# Tuning an antibody against an AcrR family regulator

The surface covered by this antibody Fv spanned several helices, their neighbouring loops and the C-terminal tail of an AcrR family DNA-binding transcriptional regulator from Enterobacteriaceae. All structures and binding changes were computed rather than measured.

Target: MAISDTNRLRPPMQRRGHLRVQKILDAAAEIISDISIEKLTIQEVAKRSGTAPGSLYHFFPDIESVKASLKHSFDNKISEMLGAIKNKHVEQDWYSLPAGDLINTIFQPYANFLIENKAYLPLLLRINPDFTQSEFLAFLIYILECRNRNVAKSEIIREANFLHSLAIGTLQQAFQRDNTLPYEFIPKILHALALYLESTEVQLVKSE

Starting antibody: VH: EVTLKESGPALVKPTQTLTLTCTFSGFSANTFGFLVGWIRQPPGKALEWLANILREDKKLYNPSLKNRLTISKDTSKNQVVLTMTNMDPVDTATYYCARAQRGFFAVWGQGTMVTVSS VL: DIQMTQSPSSLSASVGDRVTITCLASEDIRDYLAWYQQKPGKAPKLLIYAARILQSGVPSRFSGSGSGTDYTLTISSLQPEDFATYYCQQGDDTPLTFGGGTKVEIK

Backbone model:
């Protein structure tokens, strides 16, 4: 088995398969975003992706396998986003950043991701409604642990879930109402999260 | 506005048990990150941490004093109670309770002086 | 236990002077450090946490710096109300420990 022959035989066919899979996943994401996750069927994905149903079944045995692959694609994007954030910081920053700077550092990129990937929340809420597999939530939990070393892990988890739910719940309602409303709400959501986090971390002391 | 106030006896005889109460307002024992601690300061000397009590009744004690200290809280009364057994004249100090945020004592009570003498 | 060594133990300074107080930890405390101000007969007051973040209501003439084991409190232009005793405290590990204090006196 020569290394050069193996590489030559794989790229064209592997690239064509990857391009077809990506077309199918893009179509699935468009159906969820533009119509609803309830309308996500093999027939509709086939139609929208320009893929014959028989050919689609070659890649995906059922609609649940399409959902799983789409979720995996989104999870990869989240991992890349978090990697980019982590590469620009040292561990000390998670403890020492002021609340406003912290929220902007981690939630602004997440908000940008949610705007650009509108199918993510409807899909995730269907597959993993408690977010137990969310890499973003796991990172938020870690950050809150850095900032609150004498607080029980169960309290940290509940607080992280609250912050996350405040952000995504508000954005999901905005998406349902108007295509422009999420852009208006994002700065307000970040401001509200920053104020909330600050209120749990810094006590106003009367001047004497 | 967060406030804390210490109460207890000003004079304790050697070997007696000291009981101090911290009454707080402006926050609840059910608040995220609830942490109230006790710190003492002998006259003219540095501060010494005694104990912390957390939201889910987790308790941390200074190891040098752990056999003498008990900390508890009464959520309905907004109180934290510290007991210290077998008092000795070297335990003469001002005793403070304080609310911690992010592991540091952000708001302190005014303190109560406890003298241990015959 | 993490030991906190504070220096100097006392200093004399005039209004307007720049004052620097040093705190040395026996091991890396990863910026889990606070500075407190205490006036005679009063409770300590938190000035700085996370080594460098000013607590709400603290004047900007106070600043914190350092990392690892070496930390510094600086008062850029000393005011009459700043004559007090200053304490550092590490929050990295229990038992929580304080420095011995630095008394800043009027010259």
């Amino acid at each position: 088995m020569a290394i050069s022959d193996t590489n030559r035989l794989r790229p064209p066919m592997q690239r064509r398969g990857h391009l077809r899979v990506q077309k199918i996943l893009d179509a699935a994401a468009e159906i969820i975003s533009d119509i609803s996750i309830e309308k996500l069927t093999i027939q509709e994905v086939a139609k929208r992706s320009g893929t014959a149903p028989g050919s689609l079944y070659h890649f995906f045995p059922d609609i649940e396998s399409v959902k799983a692959s789409l979720k995996h694609s989104f999870d990869n994007k989240i991992s890349e986003m978090l990697g980019a954030i982590k590469n620009k910081h040292v561990e000390q920053d998670w403890y020492s950043l002021p609340a406003g700077d912290l929220i902007n550092t981690i939630f602004q990129p997440y908000a940008n991701f949610l705007i650009e990937n509108k199918a993510y929340l409807p899909l995730l809420l269907r597959i993993n409604p408690d977010f137990t597999q969310s890499e973003f939530l796991a990172f938020l939990i870690y950050i809150l642990e850095c900032r609150n070393r004498n607080v029980a892990k169960s309290e940290i988890i509940r607080e992280a879930n609250f912050l996350h739910s405040l952000a995504i719940g508000t954005l999901q309602q905005a998406f349902q109402r108007d295509n422009t409303l999420p852009y208006e709400f994002i700065p307000k959501i970040l401001h509200a999260l920053a104020l909330y986090l600050e209120s749990t971390e810094v006590q106003l002391v009367k001047s004497e | 506005e967060v406030t804390l106030k210490e109460s207890g006896p000003a004079l304790v005889k050697p070997t007696q048990t000291l009981t101090l109460t911290c009454t707080f307002s402006g926050f609840s024992a059910n608040t995220f990150g609830f942490l109230v601690g006790w710190i003492r300061q002998p006259p003219g000397k540095a501060l010494e941490w005694l104990a912390n009590i957390l939201r889910e009744d987790k308790k941390l004690y200074n190891p040098s004093l752990k056999n003498r200290l008990t900390i508890s809280k009464d959520t309905s009364k907004n109180q934290v109670v510290l007991t210290m057994t077998n008092m000795d004249p070297v335990d003469t100090a001002t005793y403070y309770c304080a609310r911690a945020q992010r592991g540091f004592f952000a708001v302190w009570g005014q303190g109560t002086m406890v003298t241990v003498s015959s | 236990d993490i030991q906190m060594t504070q220096s100097p133990s006392s200093l004399s300074a005039s209004v307007g002077d720049r004052v620097t107080i040093t705190c040395l930890a026996s091991e890396d405390i990863r910026d889990y450090l606070a500075w407190y101000q205490q006036k005679p007969g009063k409770a300590p007051k938190l000035l700085i946490y996370a080594a460098r973040i000013l607590q709400s209501g603290v004047p900007s003439r106070f600043s914190g710096s350092g990392s690892g084991t070496d930390y510094t409190l600086t008062i850029s232009s000393l005011q009459p109300e700043d004559f007090a005793t200053y304490y550092c405290q590490q929050g990295d590990d229990t038992p929580l420990t304080f420095g011995g204090g630095t008394k800043v006196e009027i010259k």

H: and L: mark the heavy and light chains, and unprefixed residues belong to the target. Numbering is sequential along each chain.

## 1. H:F104L + L:Q55L

H:F104 in CDR-H3 grazed Y95, while L:Q55 in CDR-L2 hydrogen-bonded to the Q203 backbone. Predicted binding improved greatly, and this mutant became the baseline.

In a shifted pose, L:L55 packed against L204, H:L104 brushed Y95 and L204, and CDR-H3 traded hydrogen bonds to Q203 for contacts with V202. Covering the tail's hydrophobic side chains probably helped.

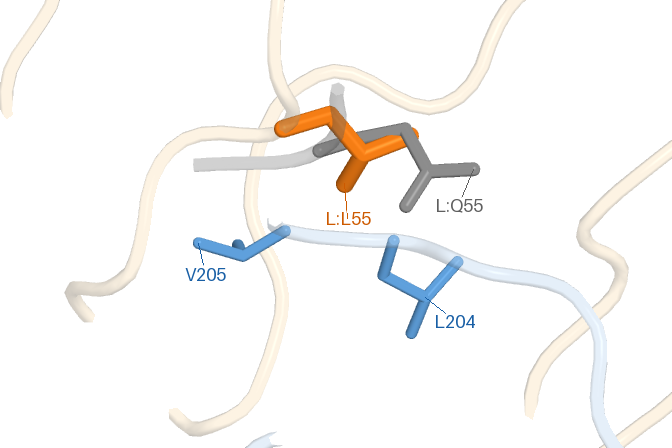
L:Q55L near L204 and V205, with the old binder superimposed on the new pose (old side chain gray, new orange, target blue). These views use one predicted model apiece and draw its polar contacts as dashes; the discussion ignores those that don't recur across predictions.

## 2. H:F32G + L:Y49T

H:F32 in CDR-H1 nestled among N148, I156, E159 and T200. Framework residue L:Y49 lay against Y95, S96, L204 and V205 and hydrogen-bonded to the S96 backbone.

The mutant was a far poorer predicted binder and was dropped. No reliable pose emerged, but removing both rings presumably left gaps in two patches.

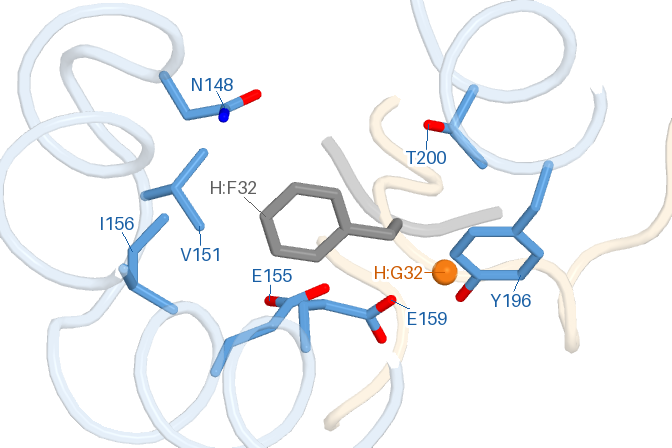
H:F32G amid N148, I156, E159 and T200.

## 3. H:L54A + H:R55K + L:S56W

In CDR-H2, H:L54 touched N150 and V151, and H:R55 formed a salt bridge with E155 close to the positive R158. L:S56 in CDR-L2 shared a backbone hydrogen bond with L204.

This combination was predicted to bind more tightly and became the baseline. L:W56 kept that bond and added packing against K206, H:K55 rested on E155, and H:A54 only grazed N150. The added packing and less repulsion from R158 may have outweighed the lost salt bridge.

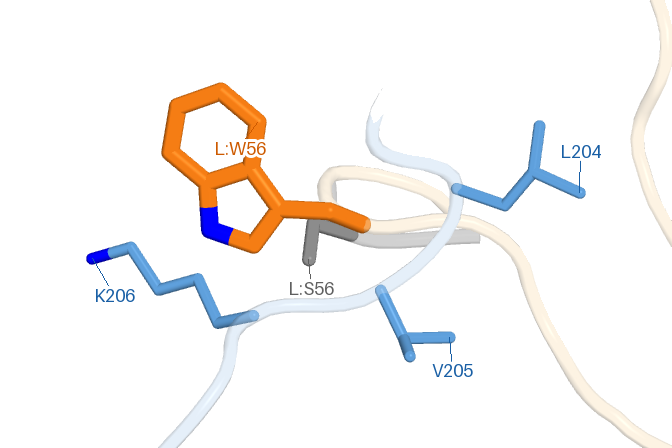
L:S56W beside L204, V205 and K206.

## 4. H:A106L + H:V107R

Both original CDR-H3 residues rested against V202. Predicted binding was essentially unchanged, so the baseline stayed. H:L106 additionally reached L204, while H:R107 kept only slight contact with V202, suggesting that gains and losses cancelled.

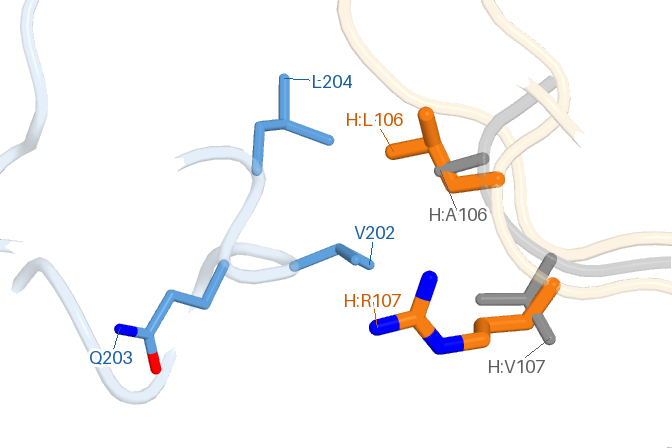
H:A106L + H:V107R alongside V202, Q203 and L204.

## 5. H:F32L + H:E56N + L:W56S

H:F32 occupied the patch around I156, H:E56 in CDR-H2 formed a salt bridge with R158, and L:W56 contacted L204 and K206.

The mutant was expected to be a much weaker binder and was set aside. Its pose was uncertain, though losing two aromatic surfaces and a charge pair was a plausible cause.

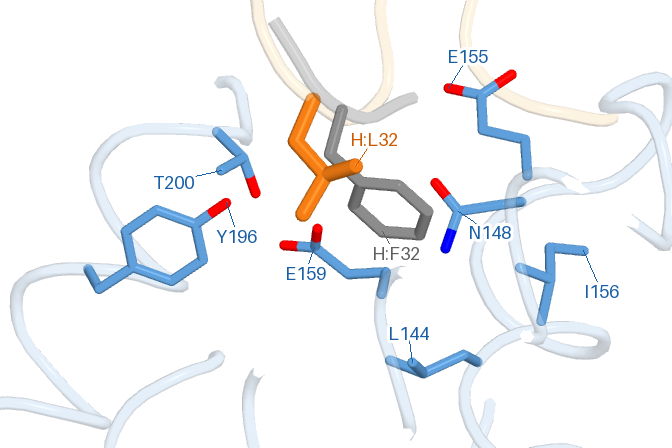
H:F32L superimposed on the baseline pose, near L144, I156 and T200.

## 6. H:R99D + H:L104W

In CDR-H3, H:R99 hydrogen-bonded to the T200 backbone and touched V202, whereas H:L104 scarcely met Y95. Predicted binding fell sharply, and neither mutation was kept.

The antibody could not be placed reliably. Aspartate may have been too short and repelled by E201, or tryptophan may have crowded the loop.

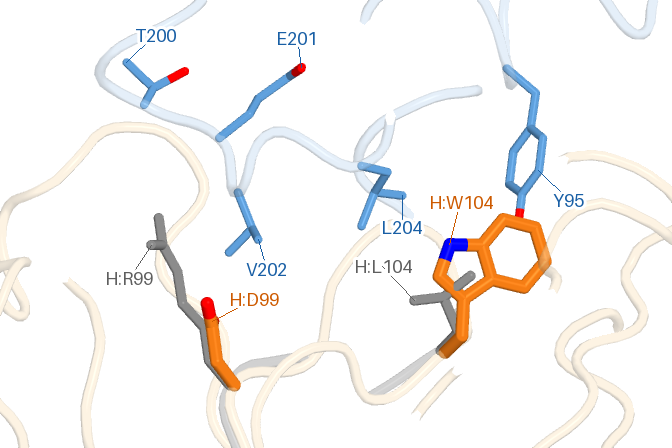
H:R99D + H:L104W overlaid on the baseline pose, with Y95, T200, E201 and V202.

## 7. H:K55S + H:E56N

Both original residues leaned on E155, and H:E56 also paired with R158. The mutations were predicted to be harmful and were discarded.

H:S55 gained a hydrogen bond to E155, but the R158 salt bridge vanished, as did the backbone bond from H:G33 to E155. The charge pair may have helped seat both loops.

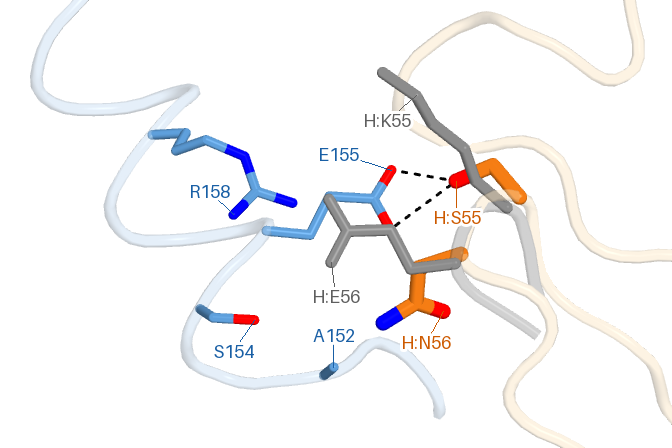
H:K55S + H:E56N near S154, E155 and R158.

## 8. H:G33F + L:Y49K

H:G33 in CDR-H1 bonded to E155 through its backbone, and L:Y49 spanned Y95, S96 and the tail. This mutant was predicted to bind far more weakly, leaving the baseline in place.

No dependable pose was available. Phenylalanine might have crowded a close backbone approach, while lysine lacked tyrosine's flat packing surface.

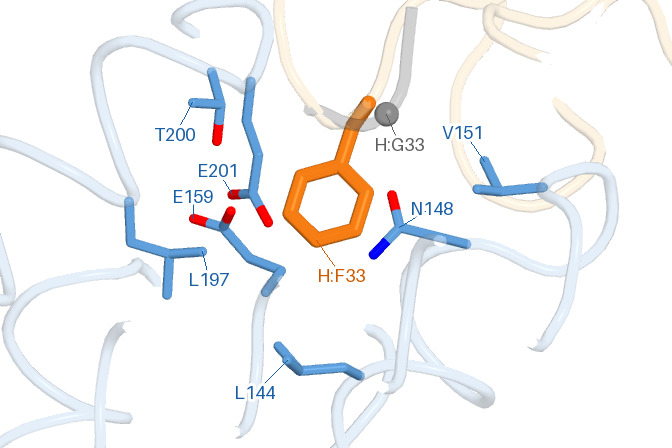
H:G33F among N148, V151, T200 and E201.

## 9. H:L35Q + L:L96F

H:L35 in CDR-H1 packed against N150, which L:L96 in CDR-L3 only brushed. The mutant was a better predicted binder and became the baseline.

H:Q35 hydrogen-bonded to the R149 backbone, L:F96 remained peripheral, and L:R30 gained a salt bridge with E91. An amide plausibly suited this polar loop, although its contribution was not isolated.

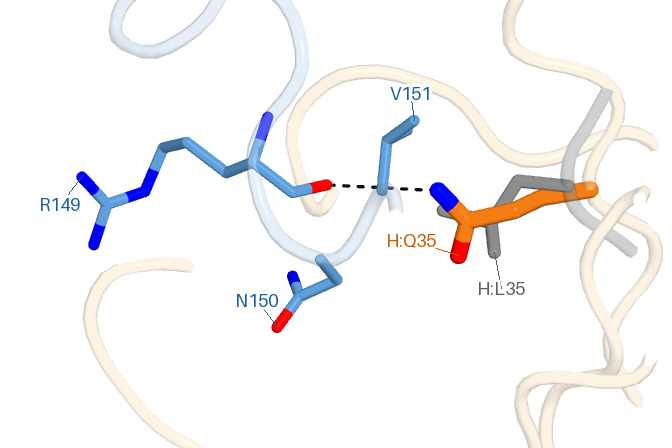
H:L35Q beside R149, N150 and V151.

## 10. H:G33R + H:R102K

H:G33 hydrogen-bonded to E155. H:R102 in CDR-H3 hydrogen-bonded to Y95, lay against Y95 and R147, and formed a salt bridge with E201. Predicted binding was greatly reduced, and the baseline stood.

H:K102 still held Y95 but lost the R147 packing and the E201 bridge. H:R33 paired with E201 instead, close to R147. Crowding another positive charge there was probably costly.

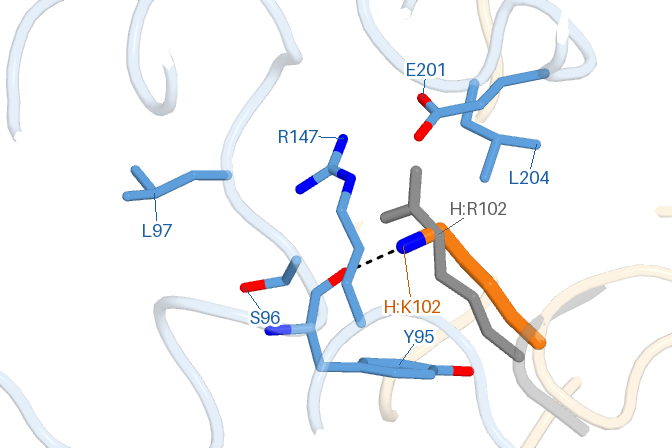
H:R102K with Y95, R147 and E201.

## 11. H:Q35T + H:Q101V

H:Q35 bonded to the R149 backbone. H:Q101 in CDR-H3 touched E201 and V202 and bonded to the latter's backbone. The pair was predicted to be very harmful and was not retained.

H:T35 made no lasting contact, while H:V101 kept the packing without the hydrogen bond. Both positions seemed to benefit from glutamine's reach and polar tip.

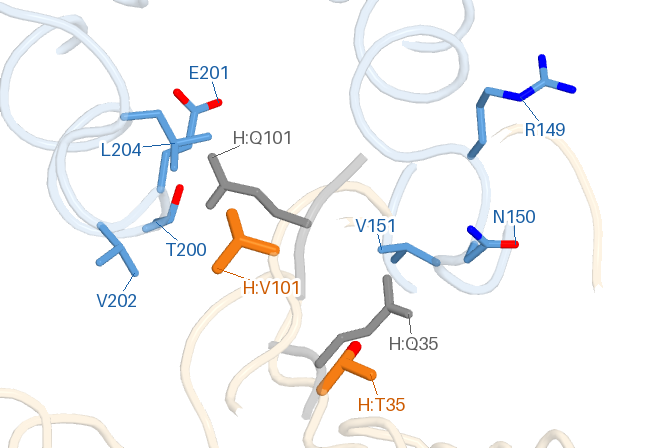
H:Q35T + H:Q101V near R149, N150, E201 and V202.

## 12. L:R30L + L:Y49E

L:R30 in CDR-L1 paired with E91, bonded to Q92 and sat near R149, while L:Y49 covered Y95, S96 and L204. Weaker binding was predicted, so the baseline remained.

L:L30 made a backbone bond to Y95 but lost the salt bridge, and L:E49 touched only L204. Either the missing charge pair or the missing ring could have been responsible.

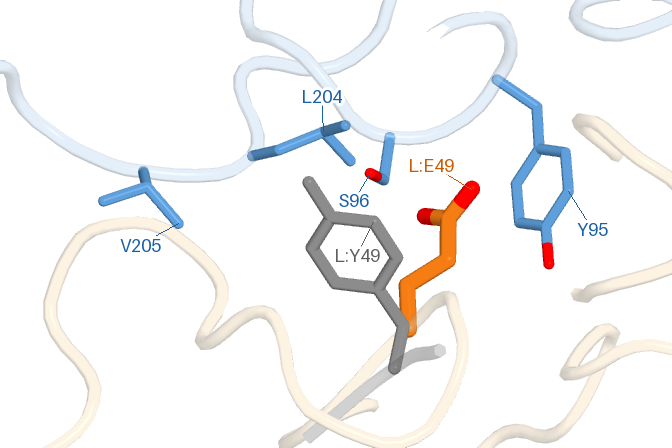
L:Y49E beside Y95, S96 and L204.

## 13. H:F32Y + H:R102Q + H:V107S

H:F32 sat in the I156 patch, H:R102 linked Y95, R147 and E201, and H:V107 touched V202. This mutant was a poorer predicted binder and was dropped.

H:Y32 kept most of the packing, H:Q102 contacted Y95 and R149 without the E201 bridge, and H:S107 lost steady contact. The latter two changes seemed the likelier causes.

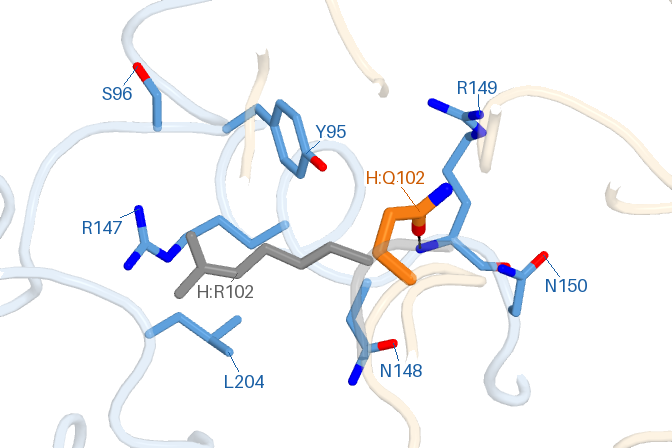
H:R102Q near Y95, R147 and R149.

## 14. H:F32L + H:Q35E + H:R102W

H:F32 packed around I156, H:Q35 bonded to the R149 backbone, and H:R102 engaged Y95, R147 and E201. Predicted binding dropped steeply, and the baseline was kept.

The pose was unresolved. Leucine offered less surface, glutamate could not donate a hydrogen bond and tryptophan could not form a salt bridge, so any of them may have contributed.

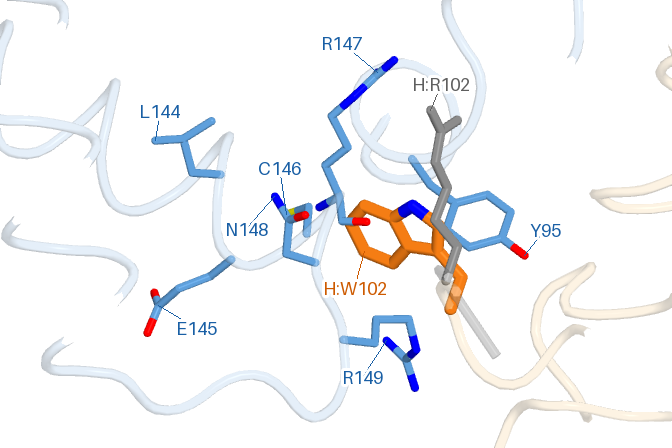
H:R102W superimposed on the baseline pose, near Y95, R147 and R149.

## The resulting design and what the target wants

The best design combined mutants 1, 3 and 9, carrying H:L35Q + H:L54A + H:R55K + H:F104L + L:Q55L + L:S56W + L:L96F. It was predicted to bind far more tightly than the start, through a confidently modelled interface.

Final antibody: VH: EVTLKESGPALVKPTQTLTLTCTFSGFSANTFGFQVGWIRQPPGKALEWLANIAKEDKKLYNPSLKNRLTISKDTSKNQVVLTMTNMDPVDTATYYCARAQRGLFAVWGQGTMVTVSS VL: DIQMTQSPSSLSASVGDRVTITCLASEDIRDYLAWYQQKPGKAPKLLIYAARILLWGVPSRFSGSGSGTDYTLTISSLQPEDFATYYCQQGDDTPFTFGGGTKVEIK

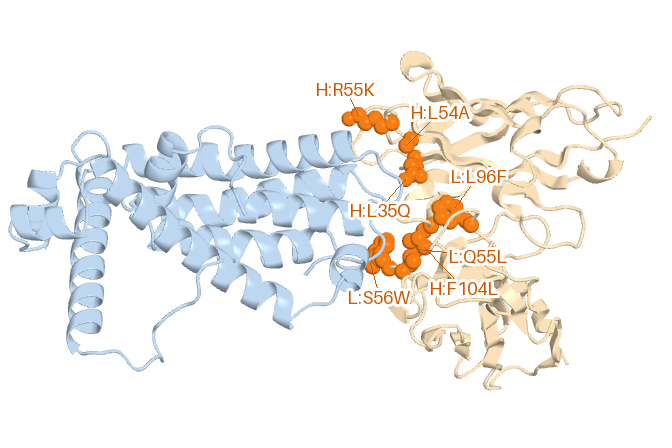
The final complex, with the target pale blue, the antibody pale orange and side chains that differ from the start as orange spheres.

Because mutations always came in groups, preferences at single positions remained inferences. The predictions favored aromatic rings at H:F32, against the I156 patch, and L:Y49, across Y95, S96 and L204. Along the tail, they favored hydrophobic cover from L:L55 and L:W56.

Elsewhere, they favored well-placed polar groups: arginine at H:102 between Y95 and E201, an acid at H:56 facing R158, and long hydrogen-bonding side chains at H:Q35, H:R99 and H:Q101 reaching the target's backbone.

They disfavored combinations that removed those rings, broke those salt bridges, shortened those polar side chains or put bulk at H:G33. Larger residues at H:106 and H:107 brought no predicted gain.